The starting design was a nanobody set against a type II toxin-antitoxin system antitoxin of the Phd/YefM family, from Cyclobacteriaceae. Its CDR3 lay along a target helix and reached a neighbouring hydrophobic patch, while CDR1 and CDR2 met an adjacent, more polar surface. Every structure and every effect on binding described here was computed rather than measured.

Target sequence, possibly one domain of the protein: MKTITMTEFRKSMNRHLDYVSKDLGTIIVPRKSGQHAVVMISEEEYNSINETLHLMSTKANRERLDESIQQREEGATVPFKP

Starting nanobody: QVQLQESGGGLVQAGGSLRLSCAASGRIKRFNAMGWYRQAPGKERELVATISIGGSTNYADSVRGRFTIARDNAKNTVYLQMNSLNPEDTAVYYCNARKDYPLLGLVDDYWGQGTQVTVSS

Co-folded model of the target and the binder:
């Protein structure tokens, strides 16, 4: 991951895009005051992040359901856990 | 599901050569880095060599000039050419692949089961 100015990006546009697409790079470009930064990632990396987040969400949802079932079987109002 | 499969280990005479291979399969199509680690009996696992997806390499001092790491990104495979082997190179060699998710704050490491390299004197 690297943060570069808009000026630096314009100066070597193809090199920075190659870092993103060929080398699995992440670029952050700051914007002027009051504006959010721009993040550049490849389409492959975008899809990979979304797949990873989905897998993490599904596991957490399954774990929450299992905890709820355990609490009902024990007949307790106190949460099972840590 | 990510699987790493090492091959190319075995028994070799001192001064000899071996080439290790490790192929990655599963849901991750490209890794930020791949590499080789080794563990001799009674010792900690140590870095041997790494190679980034962009081709940058790093070697342990003990193998520099004798070992060469390479990767084929299209095959998702990393290789270790080991020349001028000596008995001190005897170890289990483990393949490693790393996937970075900097926007998630995650670094995932994947490991092979290891392949034995034995160098006789």
């Amino acid at each position: 991951m690297k943060t570069i100015t808009m000026t630096e990006f314009r100066k070597s546009m193809n090199r920075h895009l190659d870092y993103v697409s060929k080398d699995l790079g992440t670029i952050i470009v700051p914007r002027k005051s009051g504006q959010h930064a721009v993040v550049m990632i490849s389409e492959e990396e975008y899809n990979s992040i979304n797949e990873t987040l989905h897998l993490m969400s599904t596991k957490a949802n399954r774990e929450r359901l299992d905890e709820s079932i355990q609490q009902r079987e024990e007949g307790a109002t106190v949460p099972f856990k840590p | 599901q990510v699987q790493l499969q090492e091959s190319g280990g075995g028994l070799v005479q001192a001064g000899g050569s071996l080439r290790l291979s490790c192929a990655a399969s599963g849901r991750i199509k490209r890794f930020n880095a791949m590499g080789w680690y080794r563990q001799a009996p009674g010792k900690e696992r140590e870095l041997v060599a790494t190679i980034s997806i962009g081709g940058s390499t790093n070697y342990a001092d003990s193998v520099r000039g004798r070992f060469t790491i390479a990767r084929d990104n299209a095959k998702n495979t990393v290789y270790l050419q080991m020349n001028s082997l000596n008995p001190e190179d005897t170890a289990v060699y483990y393949c490693n692949a790393r996937k970075d998710y900097p926007l998630l704050g995650l670094v995932d490491d994947y490991w092979g089961q290891g392949t034995q390299v034995t160098v006789s004197s």

Residues are numbered sequentially along each chain, without an antibody numbering scheme. In the binder's CDR1, Arg27 rested on target Leu55, while Arg30 formed a salt bridge with target Glu44, hydrogen-bonded to the backbone of Ser21 and Lys22, and leaned on Leu24. Ile53 of CDR2 covered target Asp23 and Leu24.

In CDR3, Lys99 paired with target Glu45, and Tyr101 lay over target Ser48, Ile49 and Thr52. Pro102 met target Met1, and Leu103 sat among target Met1, Thr26, Val39, Ile41 and Ile49. Leu104 and Leu106 continued along the helix, reaching target Leu53 and Met56 respectively. This design was the initial running best.

The model suggested that R27K left affinity for the target far lower than before. Arg27 had lain against target Leu55, and with lysine the nanobody could not be placed reliably. Lysine keeps the positive charge but lacks arginine's flat guanidinium group, so shape or reach may have mattered, although that modest contact hardly explains so large a loss.

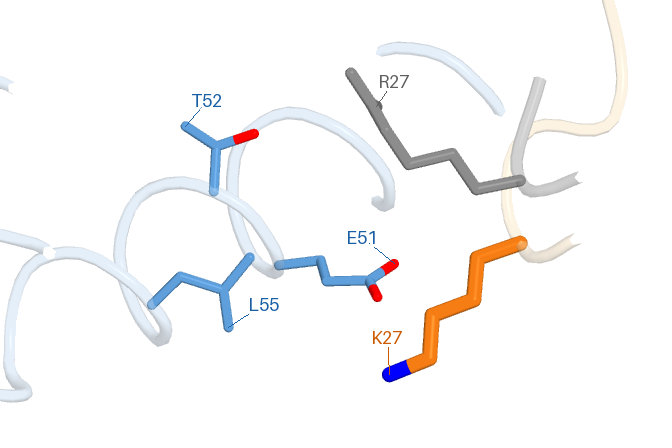
R27K near target Glu51, Thr52 and Leu55, with the old side chain in gray, the new one in orange and target residues in blue. In every panel, a dashed line is a polar contact in that particular model; only those that persist from model to model count as bonds in the text.

F31S+G54F+Y101Q+L103V was classed as strongly affinity-reducing in the prediction. Binder Phe31 and Gly54 had only grazed target Leu24 and Asp23, whereas Tyr101 and Leu103 had been central to the CDR3 contact. No dependable pose remained. Removing the aromatic ring and shortening the leucine plausibly weakened the hydrophobic core, but the mutations came together and none can be blamed individually.

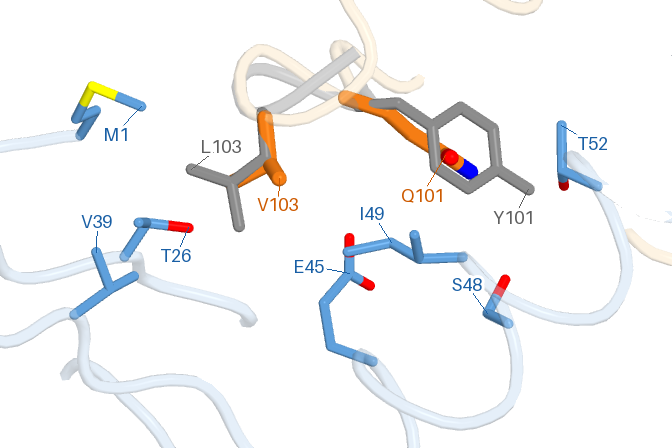
Y101Q and L103V, laid onto the earlier pose, with target residues including Val39, Ser48, Ile49 and Thr52.

Under R30I, predicted affinity fell sharply. Arg30 in CDR1 had bridged the helix ending near target Lys22 and the acidic side chain of Glu44. Isoleucine has neither a charge nor a side-chain hydrogen-bond donor, so it could replace only the nonpolar part of that interaction. The complex lost its well-defined arrangement.

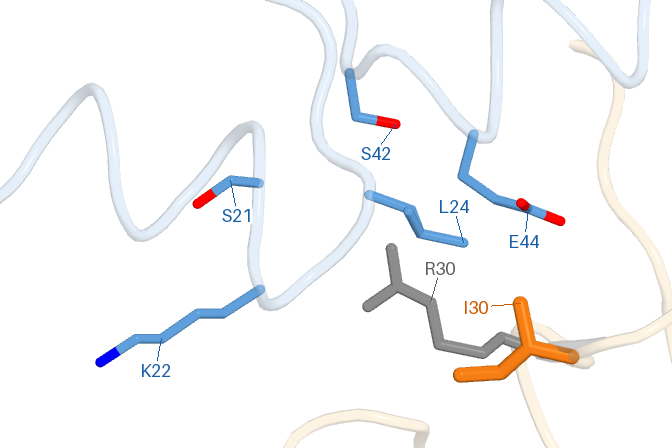
R30I beside target Ser21, Lys22, Leu24 and Glu44.

The model suggested that N32D left affinity lower than the running best's. Asn32 in CDR1 had just brushed target Leu24; the aspartate did the same and also came close to target Asp23. Because the two side chains are almost identical in shape, the likeliest cause was the new negative charge next to an acidic target residue.

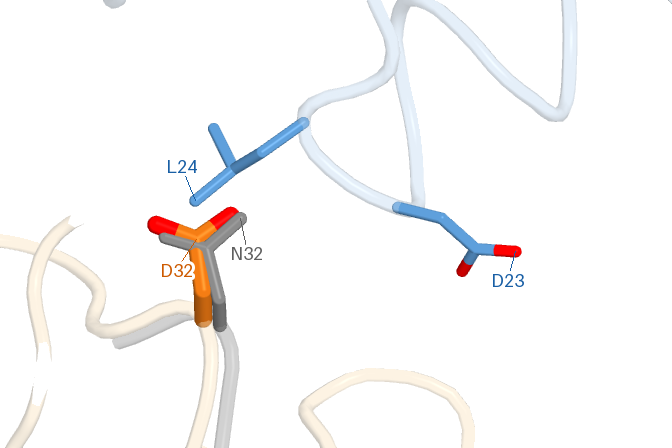
N32D beside target Asp23 and Leu24.

R30N fell into the strongly affinity-reducing class of predictions. Asparagine can donate hydrogen bonds, but it is neutral and much shorter than arginine. It probably could not span the distance to the target backbone at Ser21 and Lys22, and it could not form the salt bridge with Glu44. The model found no convincing placement, so polarity alone seemed insufficient here.

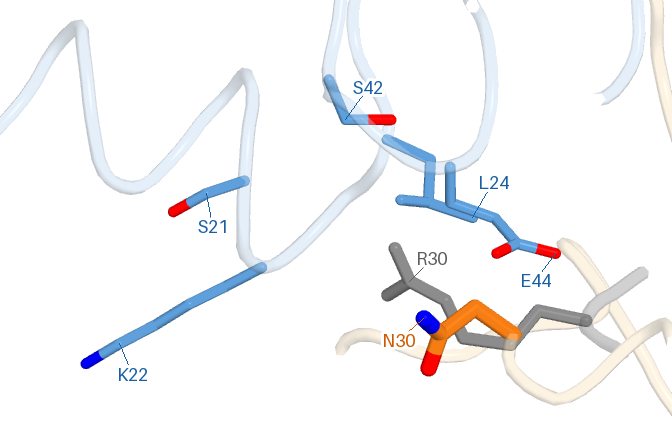
R30N with target Ser21, Lys22, Ser42 and Glu44.

Under K29S+S52T+I53V+D100E, computed affinity dropped steeply. Binder Lys29 and Asp100 had been at the fringes of target Glu44 and Glu45, and Ser52 had made no consistent contact. Only Ile53 had been firmly engaged, against target Asp23 and Leu24. These mostly conservative substitutions left the binding mode unresolved, and the old contacts do not reveal why.

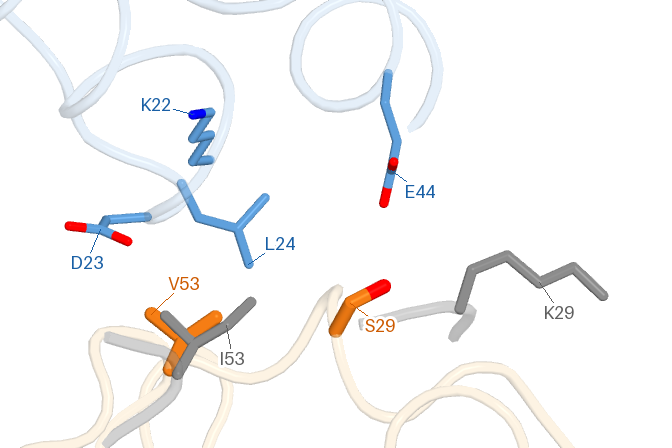
I53V and K29S, laid onto the earlier pose, near target Asp23, Leu24 and Glu44.

The model suggested that Y101N left affinity far below that of the running best. Tyr101 in CDR3 had done two jobs on the target helix, covering Ile49 and its neighbours while hydrogen-bonding to Ser48 and Thr52. Asparagine offers polar groups but little of the ring's surface or reach, which may be why no stable pose emerged.

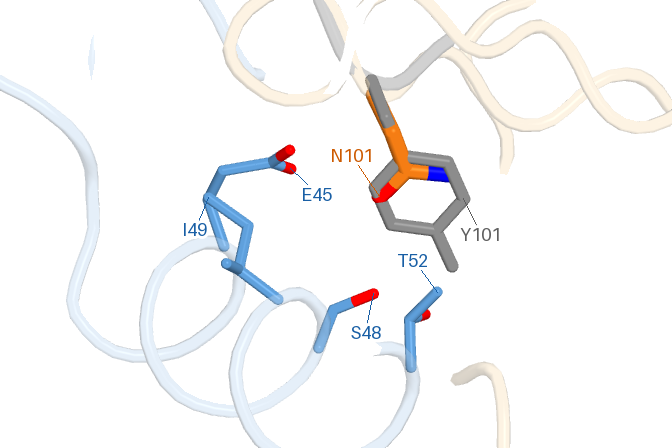
Y101N against target Glu45, Ser48, Ile49 and Thr52.

R30L was predicted to be strongly affinity-reducing. Leucine might seem a reasonable neighbour for target Leu24, which Arg30 had touched, but it cannot pair with Glu44 or donate side-chain hydrogen bonds to the target backbone. As with isoleucine, the placement became uncertain, suggesting that hydrophobic contact could not stand in for the polar network.

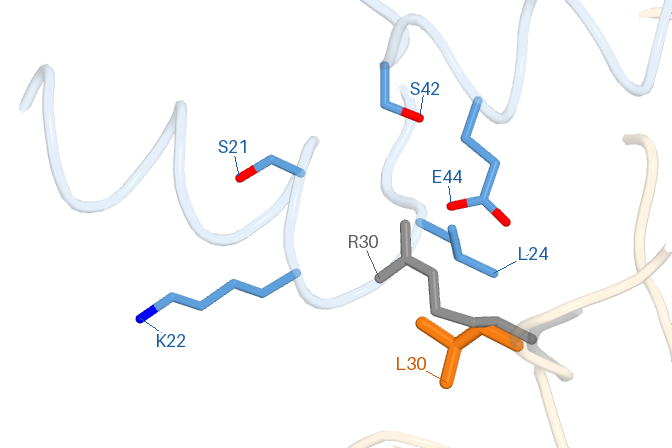
R30L near target Ser21, Lys22, Leu24 and Glu44.

Under I53N, modelled affinity went down a long way. Ile53 in CDR2 had presented a nonpolar surface to the target loop at Asp23 and Leu24, and with asparagine no trustworthy complex was obtained. An amide is costly to pull out of water unless it finds hydrogen-bond partners, so this spot probably preferred a hydrocarbon side chain despite the nearby aspartate.

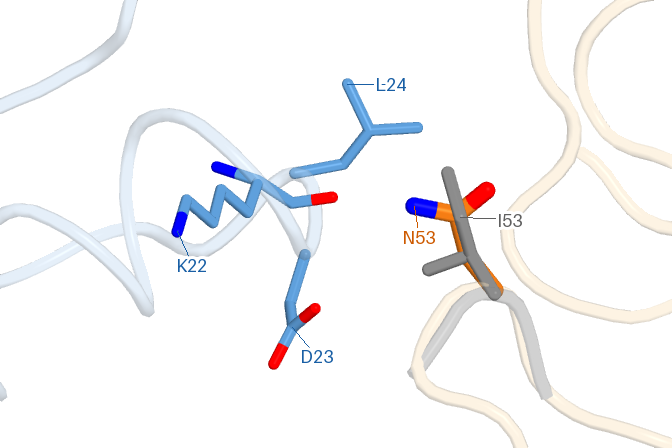
I53N, laid onto the earlier pose, beside target Lys22, Asp23 and Leu24.

The model suggested that R30Y left affinity much lower than before, and it settled on no clear pose. Tyrosine is long and can donate a hydrogen bond, but it is rigid and uncharged. The substitutions at this position all pointed to a need for arginine's combination of positive charge, reach and multiple donors between target Lys22 and Glu44.

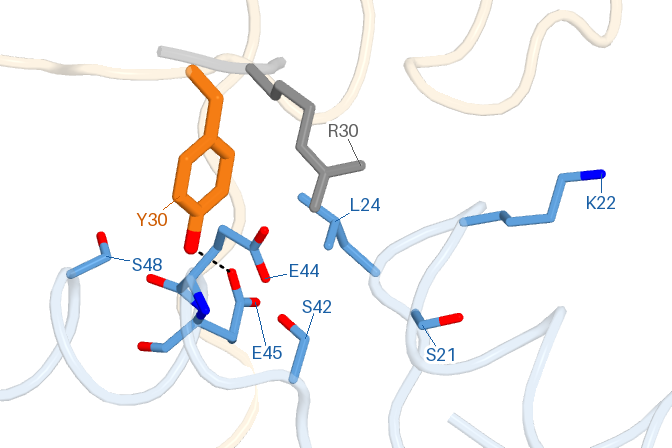
R30Y with target residues including Ser21, Lys22, Glu44 and Glu45.

L103F was classed as heavily reducing predicted affinity. Leu103 in CDR3 had fitted into the hollow formed by target Met1, Thr26, Val39, Ile41 and Ile49. Phenylalanine is also hydrophobic, yet the nanobody no longer had a definite position. The larger, flat ring may have fitted poorly, a reminder that hydrophobic pockets select for shape too.

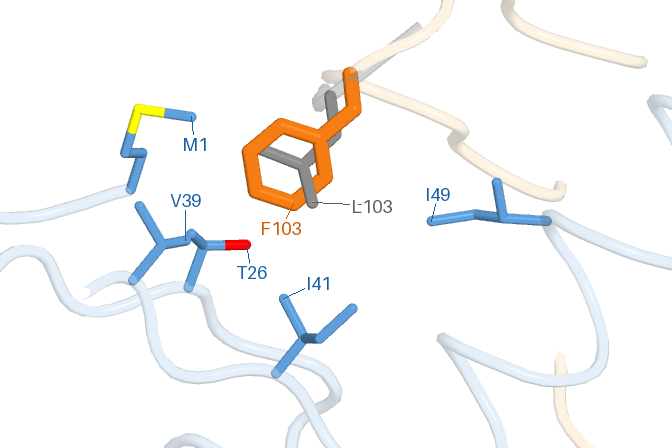
L103F among target Met1, Thr26, Val39, Ile41 and Ile49.

Under S56I, predicted affinity held about steady. Neither the serine nor the isoleucine at this CDR2 position made lasting contact with the target, so the added hydrophobic surface had nothing to cover. The mutation was not kept, and the starting design remained the running best.

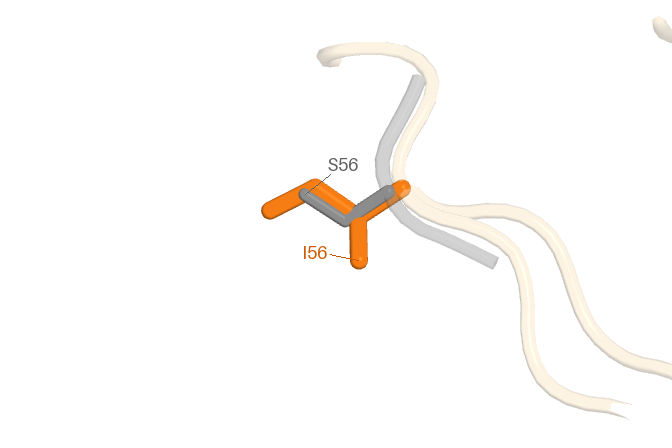
S56I, with no target residue close enough to be drawn.

The model suggested that R27S+F31I+I53Q+D100N left affinity far lower than before. The design gave up binder Arg27 against target Leu55 and Ile53 against target Asp23 and Leu24, and altered the glancing contacts of Phe31 and Asp100. Its pose was indeterminate. That agreed with the sensitivity already seen at positions 27 and 53, without isolating either.

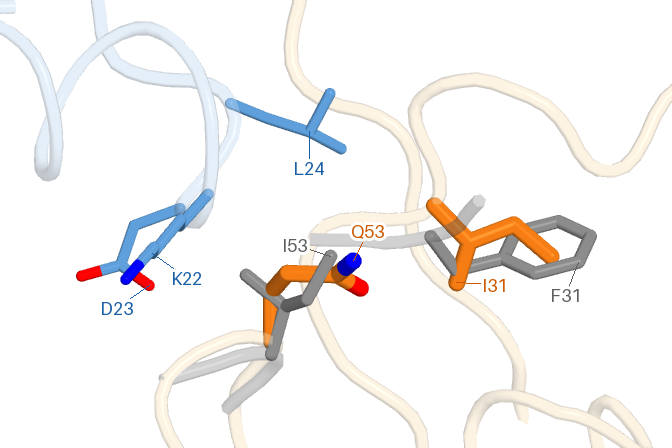
I53Q and F31I, laid onto the earlier pose, near target Lys22, Asp23 and Leu24.

K29L+I53V+G54A+D100E was classed as affinity-enhancing in the prediction, and it became the running best with all four mutations carried forward. Binder Leu29 had no regular contact, where lysine had skirted target Glu44. Val53 kept the contact with target Asp23 but lost Leu24, while Ala54 and Glu100 stayed marginal to Asp23 and Glu45. Elsewhere, binder Arg27 gained a hydrogen bond to target Thr52, and Leu103 lost its contact with Ile49.

The mutated residues made no new contacts, so the gain may have come from a subtle change in loop conformation, and no single mutation earns the credit. I53V and D100E had also appeared in an earlier design that fared much worse, showing that neither was prohibitive in itself.

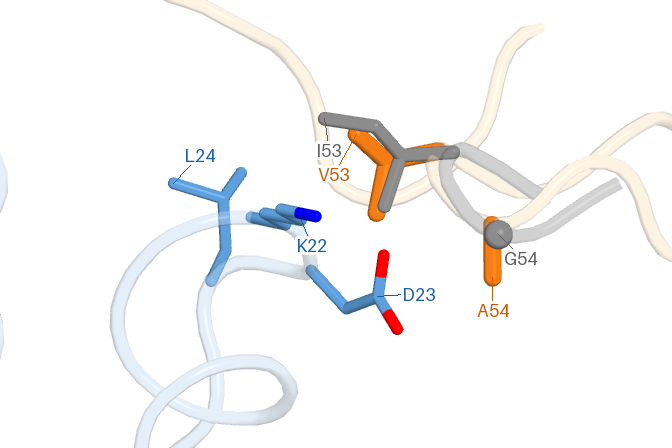
I53V and G54A beside target Lys22, Asp23 and Leu24.

Under D108F, predicted affinity went up, and this design became the running best. Asp108 in CDR3 had had no persistent partner, whereas the phenylalanine rested on target Thr52. The ring probably extended the nonpolar surface covering the helix, and removing a negative charge near a rather acidic target may also have helped. In this model, binder Leu29 and Ala54 sat against target Glu44 and Asp23, and Leu103 again reached Ile49.

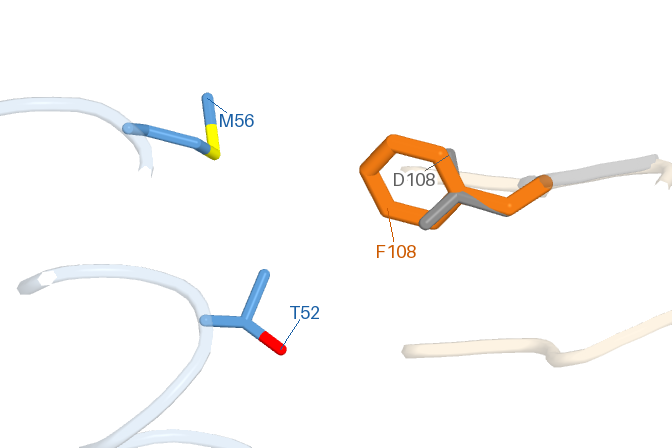
D108F near target Thr52 and Met56.

The model suggested that R30W+F31W+A54Y+L104F left affinity far below the running best's. Tryptophan removed the salt bridge and backbone hydrogen bonds of binder Arg30. Larger aromatics also replaced Phe31 near target Leu24, Ala54 against Asp23, and Leu104 against Ile49 and Leu53. No credible pose resulted. Losing Arg30 could have sufficed, given the earlier designs, so this says little about the other mutations.

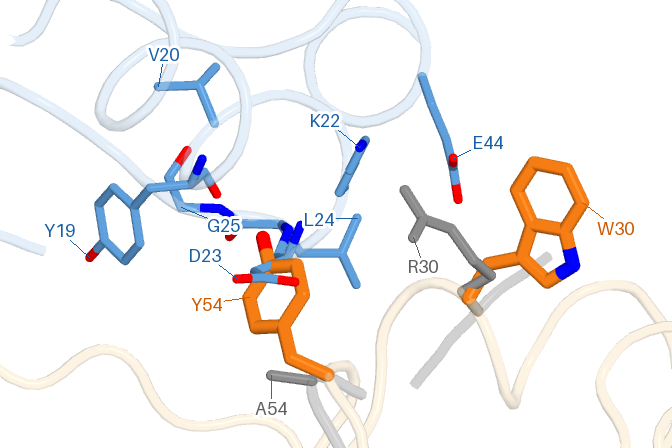
R30W and A54Y, laid onto the earlier pose, with target residues including Lys22, Asp23, Leu24 and Glu44.

L29N+V53F+A54D+L103I was predicted to be strongly affinity-reducing. The nanobody still had a defined pose, but it had shifted. Binder Asn29 hydrogen-bonded to target Glu44, Phe53 stayed against Asp23, and Ile103 retained the leucine's partners. Asp54, however, lost the alanine's contact with target Asp23, and binder Arg30 exchanged its backbone hydrogen bond to Lys22 for a bond to target Ser42. Repulsion between the aspartates, echoing N32D, may have displaced the loops, although this design cannot separate the causes.

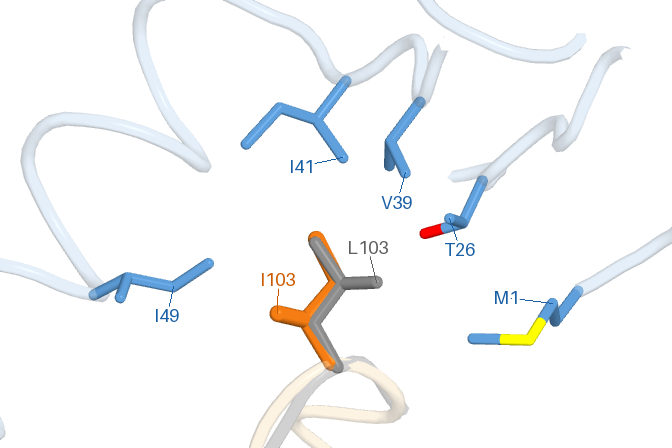
L103I among target Met1, Thr26, Val39, Ile41 and Ile49.

The best design overall therefore carried K29L+I53V+G54A+D100E+D108F. Its predicted affinity was far better than that of the start, and its modelled interface was of moderate confidence.

Final nanobody: QVQLQESGGGLVQAGGSLRLSCAASGRILRFNAMGWYRQAPGKERELVATISVAGSTNYADSVRGRFTIARDNAKNTVYLQMNSLNPEDTAVYYCNARKEYPLLGLVFDYWGQGTQVTVSS

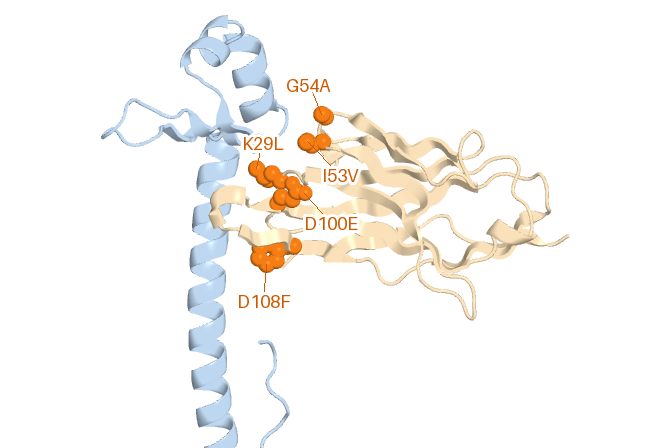
The whole final complex, with the target in pale blue, the binder in pale orange and the side chains that differ from the start as orange spheres.

For this target, the predictions favored a binder that combined a precise polar anchor with well-fitted hydrophobic contacts. The anchor was Arg30, linking target Glu44 to the backbone of Ser21 and Lys22. Along the helix, they favored Tyr101 over target Ser48, Ile49 and Thr52, Arg27 at Thr52 and Leu55, and an added phenylalanine at binder position 108. Leucine at 103 suited the pocket around target Val39 and Ile41, and a small branched hydrocarbon at 53, valine or isoleucine, suited the Asp23 loop. Binder Lys99, Pro102, Leu104 and Leu106 also contributed contacts, but were never tested alone.

The predictions argued against replacing either arginine, putting a small polar residue at 101 or an amide at 53, enlarging Leu103 to an aromatic ring, and bringing negative charge close to target Asp23.